Mutating a minibinder against a bacterial DUF2835 family protein

The starting design was a 69-residue minibinder that laid its fourth strand along a strand of the target, a bacterial DUF2835 family protein. All structures and outcomes here came from computation, and none from an assay.

Target sequence: MYQRLHVVLNIPSHQLLYYYEGAVDVVVAKTTDGRILRFPANILRSVVQSHGVYGKFELVFDENHKFVSITRIGDKS

Starting design: GSRKIRFTYEGEDGSTVEAEYDRETRLLRLRLEDGTVRWVFILEDDREELEEEIREVAREFLEWYEENR

A model of the two together, with the target as the first chain:
């Protein structure tokens, strides 16, 4: 059974510089239902906008907890 | 005021990890006794929840280290 988790992200572009320097391996965020989610930092690259990463996102993981997809599903909640 | 949160986590075998979180950059640096470093981006703004998340992340990193040394 795949896991579908929702997070609200508000990362301004100046904070993303540390990602691009190669320093950050993992992002820790709280899901909308209150759980702590840890995911590889590199998956944010697919959802970066000019102002940063903002909005509500769905992350999908497979039965082995491997990342499947990240999809923007809204502006914010 | 201080924008950094510092704390040392000690595992059951006496190994330690030093944690330093910068509230302005939202970056957590974890450093083991052998000099191994991990950087984690933590997006929590509430101080009490943030400190809990830092402890959990530090514990997990130390457990990883114990399994891989």
């Amino acid at each position: 059974m795949y896991q579908r988790l929702h997070v609200v992200l508000n990362i301004p572009s100046h904070q993303l510089l540390y990602y691009y320097e190669g320093a950050v391996d993992v992002v820790v965020a709280k899901t909308t239902d209150g759980r702590i989610l840890r995911f590889p930092a590199n998956i944010l690259r697919s959802v970066v906008q000019s102002h940063g990463v903002y909005g509500k996102f769905e992350l999908v993981f497979d039965e082995n907890h491997k990342f499947v997809s990240i999809t923007r599903i809204g502006d914010k909640s | 005021g201080s924008r950094k949160i510092r704390f040392t986590y000690e595992g059951e075998d006496g190994s330690t990890v030093e944690a330093e979180y910068d509230r302005e950059t939202r970056l957590l640096r974890l450093r083991l006794e052998d000099g191994t470093v991990r950087w984690v981006f933590i997006l929590e703004d509430d101080r009490e929840e943030l400190e809990e998340e830092i402890r959990e992340v530090a514990r997990e990193f130390l457990e990883w280290y114990e399994e891989n040394r």

Binder W39, F41 and L43 made backbone hydrogen bonds with target D25, V26 and V28, while F41 and L43 covered target I11 and V27. On one side, binder E24, R26 and L27 met a target helix at Q15 and Y18. On the other, binder glutamates formed salt bridges with target K30 and R38. Each new design was made from, and compared with, the best so far, called the working design.

L27M/V57F left predicted affinity about the same. On the binder's third strand, M27 kept leucine's contact with target Y18 and added V24. On its helix, F57 lay against target V26, V28 and R38, where valine had made glancing contact at most. The added surface brought no clear benefit, and the starting design stayed.

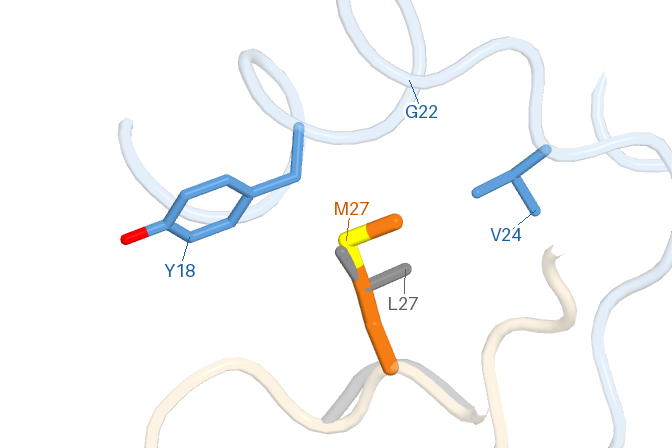
L27M beside target Y18 and V24, with the old side chain gray, the new one orange and target residues blue. Dashes in these pictures mark polar contacts in a single prediction; the description keeps to bonds found in a majority of the models.

W39V/F41M was predicted to strengthen binding. Both strand positions kept their backbone hydrogen bonds. V39 touched target V24 where tryptophan had touched A23, and M41 traded phenylalanine's contacts with target I11, Q15 and V27 for Y19. Valine favors strands and methionine is flexible, which may have eased the fit, though neither could be credited alone. This became the working design.

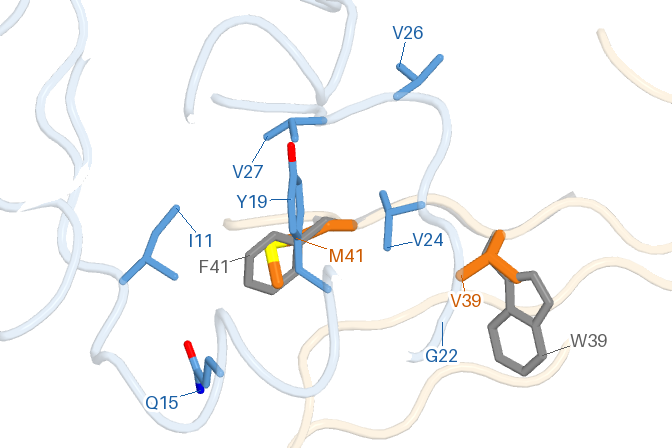
W39V and F41M among target I11, Q15, Y19, V24 and V27.

I42D/L43M scored far below the working design, and the complex could no longer be placed reliably. Binder I42 had rested against target V28, and L43, just past the strand's end, against I11 and V27. Putting a charge beside a nonpolar valine was probably costly, although the methionine may also have contributed.

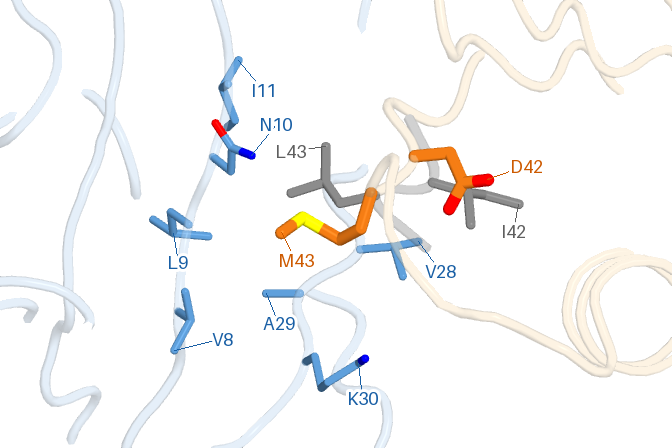
I42D and L43M near target I11, V28 and K30.

V39L made no appreciable difference to predicted binding. Leucine kept the backbone bond to target D25 and touched A23 instead of V24, while binder M41 shifted from target Y19 to I11 and V27. The position seemed to accept either aliphatic side chain, and valine was retained.

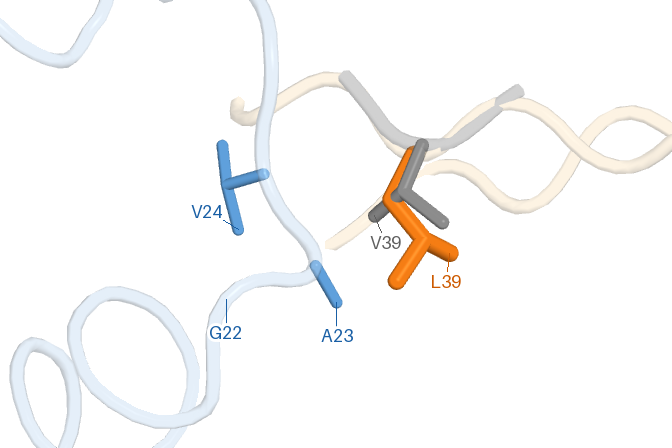
V39L beside target G22, A23 and V24.

E53A was computed to be unfavorable. The glutamate on the binder's helix had leaned against target I36, whereas alanine made no lasting contact. Binder M41 also lost target Y19. A side chain long enough to reach I36 appeared to be useful.

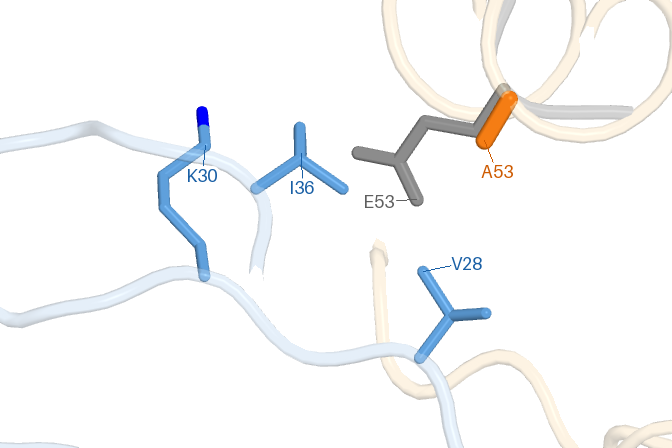
E53A facing target V28, K30 and I36.

With L27F/M41L, predicted affinity decreased sharply, and the modelled placement became uncertain. Binder L27 had been touching target Y18 and V24, and M41 target Y19. A rigid ring and a branched side chain may have fitted poorly by the target's helix, but their effects could not be separated.

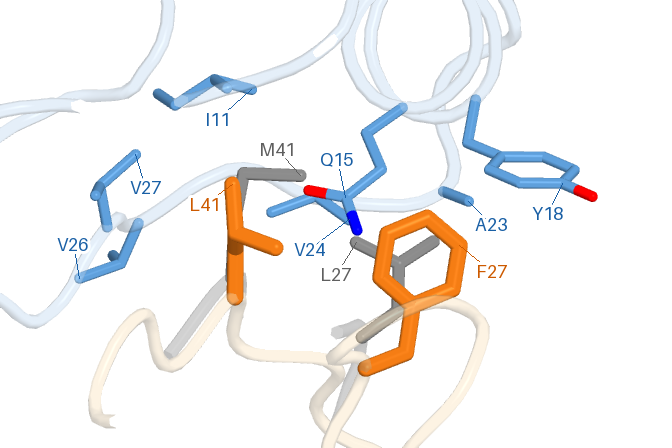
L27F and M41L near target I11, Q15, Y18 and V24.

E53K was predicted to weaken binding, although lysine reached target I36 just as glutamate had. Length alone was therefore not enough. A likely reason was the positive charge brought close to target K30 and R38.

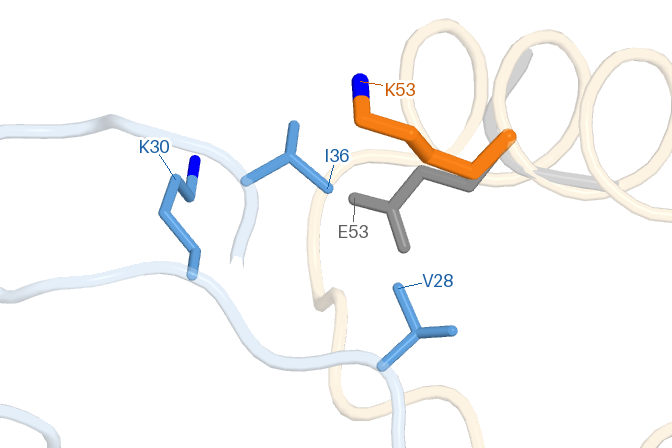
E53K near target V28, K30 and I36.

V39L/L43Y was computed to be strongly unfavorable, leaving no trustworthy arrangement of the two chains. Because V39L had been neutral alone, suspicion fell on the tyrosine. Its large, polar-tipped ring probably could not take leucine's place against target I11 and V27.

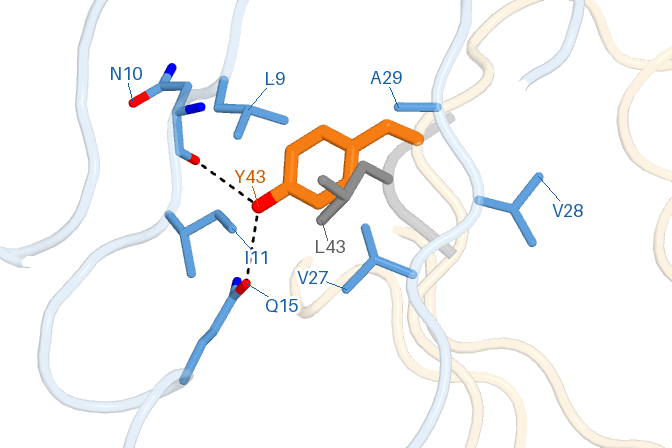
L43Y among target L9, N10, I11 and V27.

L27I/E53Q scored above the working design and replaced it. Binder I27 kept target Y18 but lost V24, and Q53 touched target I36 as glutamate had. The contacts did not explain the gain. Glutamine preserves reach without lysine's positive charge, consistent with the earlier results at 53, but either mutation could have been responsible.

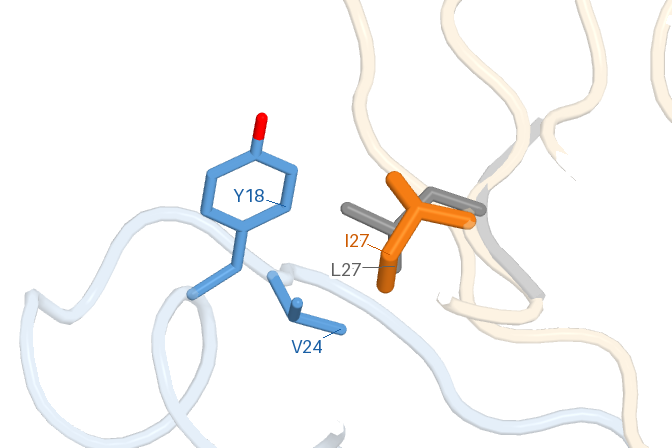
L27I beside target Y18 and V24.

V57S increased predicted affinity and was carried forward. Where valine had only grazed target V28 and R38, serine hydrogen-bonded to R38. Binder Q53 gained contact with target V28 and a backbone hydrogen bond with R38, and binder V39 added a backbone bond to target V26. A small polar residue may have let the helix settle closer while giving the arginine a partner.

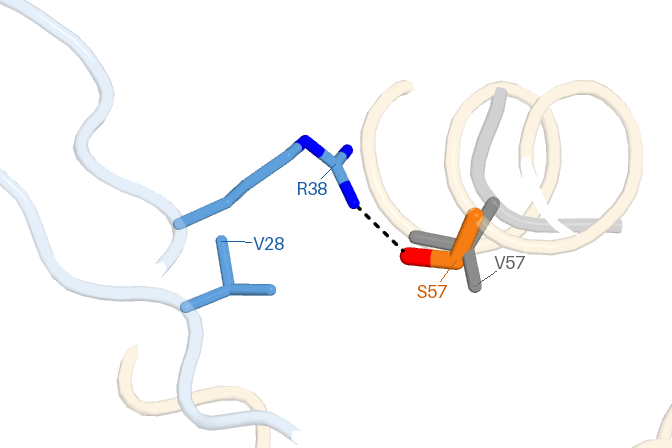
V57S beside target V28 and R38.

The binder mutations R38K/E56R scored level with the working design and were not kept. Lysine lay against target D25 as arginine had. R56 pressed against target R38, which glutamate had scarcely reached, and binder E60 lost its close packing with that residue. The new contact may have been offset by repulsion between the two arginines.

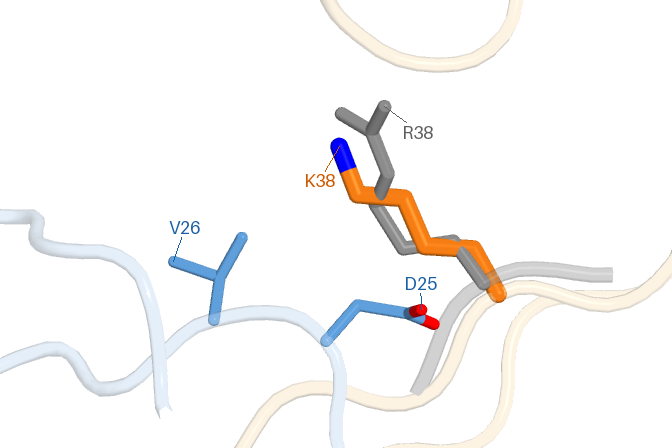
Binder R38K beside target D25 and V26.

M41L/E56R was predicted to bind more weakly. Binder M41, by now resting on target I11, gave way to a leucine touching Y19 and V27, and R56 again sat by target R38. Binder T25 and I27 gained target Y19, but E24 and R26 lost contacts with target Q15, and L43 lost target I11. Since E56R had appeared in a neutral pair, leucine was the likelier cause, perhaps by shifting the binder along the target's helix.

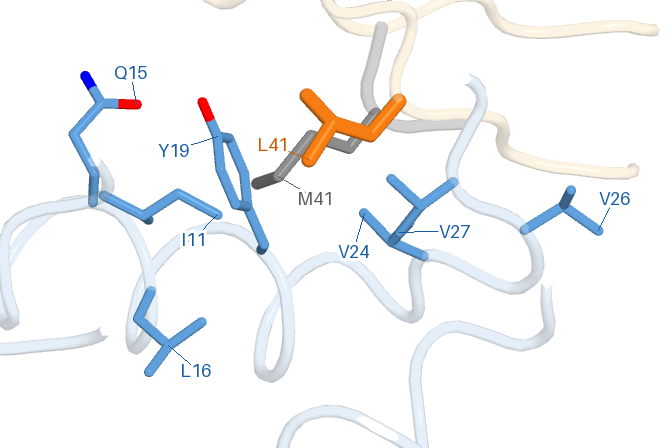
M41L among target I11, Q15, Y19 and V27.

E49M left predicted binding essentially unchanged and was set aside. It removed a salt bridge from the binder's helix to target K30, and methionine found no regular partner. That bridge seemed dispensable, possibly because binder E44 also paired with K30.

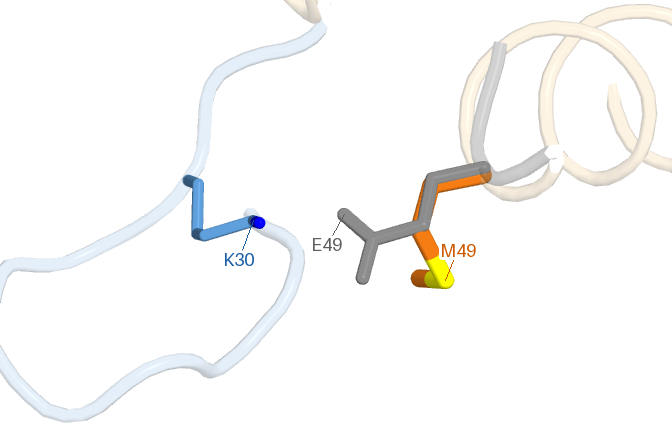
E49M near target K30.

For V37H/I42M, predicted affinity decreased. Binder V37 had brushed target D25, and histidine made no persistent contact. M42 still touched target V28 and L43 gained target A29, but binder E24 lost its hydrogen bond to target Q15. Replacing two beta-branched residues may have loosened the pairing strand.

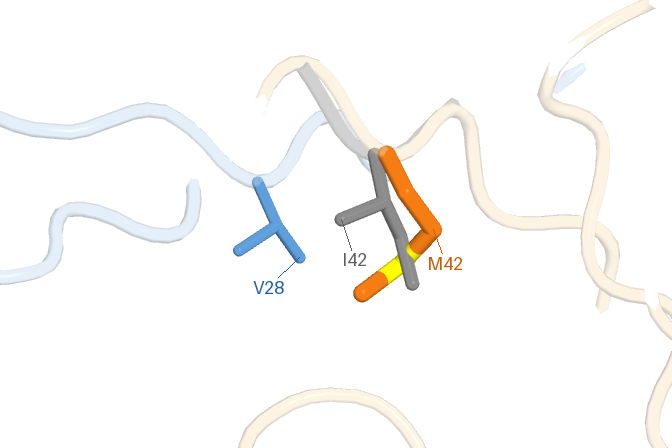
I42M against target V28.

R26E/E44D scored below the working design. Binder R26 had hydrogen-bonded to target Q15 and the backbone of N10, and also lain along Q15. Glutamate kept only the Q15 hydrogen bond, and binder E24 lost its own. In the loop after the pairing strand, the shorter D44 gave up the salt bridge to target K30. Either loss of reach could have mattered.

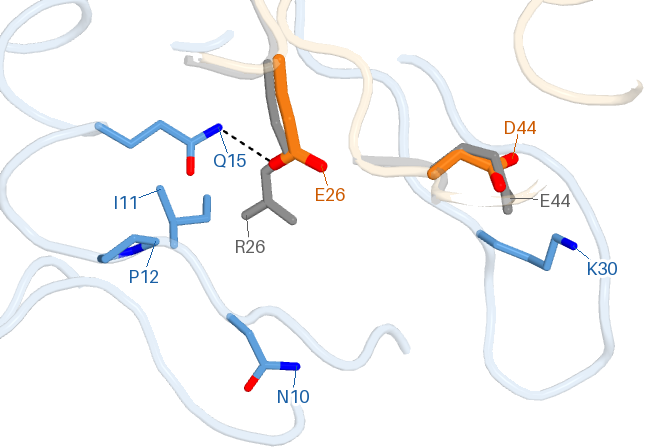
R26E and E44D with target N10, Q15 and K30.

E24D/L43Y was predicted to bind far more weakly. Binder D24 hardly reached target Q15, and R26 lost its hold there too. Y43 kept the backbone bond to target V28 and hydrogen-bonded to the backbone of N10, but abandoned I11 and V27. Binder M41 picked up target Y19. As with the earlier tyrosine design, displacing leucine from its nonpolar site was a plausible cause, though E24D may have added to the loss.

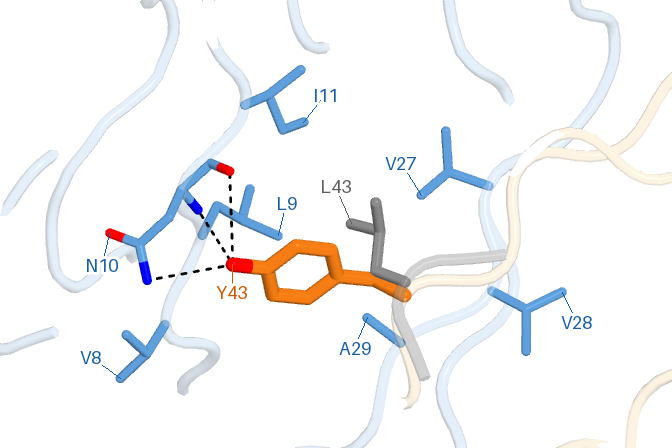
L43Y near target N10, I11 and V27.

D13E/E60D was computed to be roughly neutral and was not adopted. Binder position 13, in a loop, stayed clear of the target with either residue. On the helix, D60 lost glutamate's salt bridge and packing with target R38 at little apparent cost, perhaps because binder Q53 and S57 already engaged that residue.

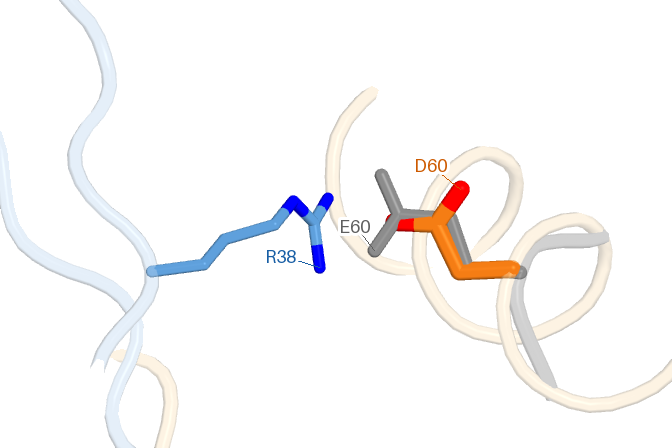
E60D beside target R38.

The best design overall carried L27I/W39V/F41M/E53Q/V57S. It was predicted to bind far more tightly than the starting design, and its interface was modelled with confidence.

Final design: GSRKIRFTYEGEDGSTVEAEYDRETRILRLRLEDGTVRVVMILEDDREELEEQIRESAREFLEWYEENR

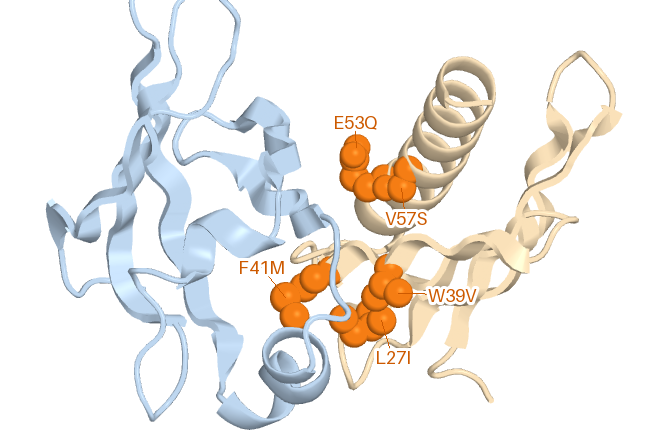
The final complex, with the target pale blue, the binder pale orange and side chains that differ from the start as orange spheres.

Against this target, the predictions favored a binder strand paired with target D25 to V28 and lined with moderately sized nonpolar side chains: valine or leucine at 39, methionine at 41, isoleucine at 42 and leucine at 43, covering target V24, I11, V27 and V28. Every design that replaced binder L43 fell far behind, and those with leucine at 41 or a replacement at 42 also scored lower, though each carried a second mutation.

Beside that strand, the favored design held target Y18 with an aliphatic residue at 27 and target Q15 with binder E24 and R26, whose contacts were eroded in several lower-scoring designs. On the binder's helix, the predictions favored neutral polar residues, with glutamine at 53 reaching target I36 and serine at 57 bonding to target R38. Alanine or lysine at 53 was disfavored, added bulk at 57 showed no benefit, and the salt bridges from binder E49 and E60 appeared to matter little.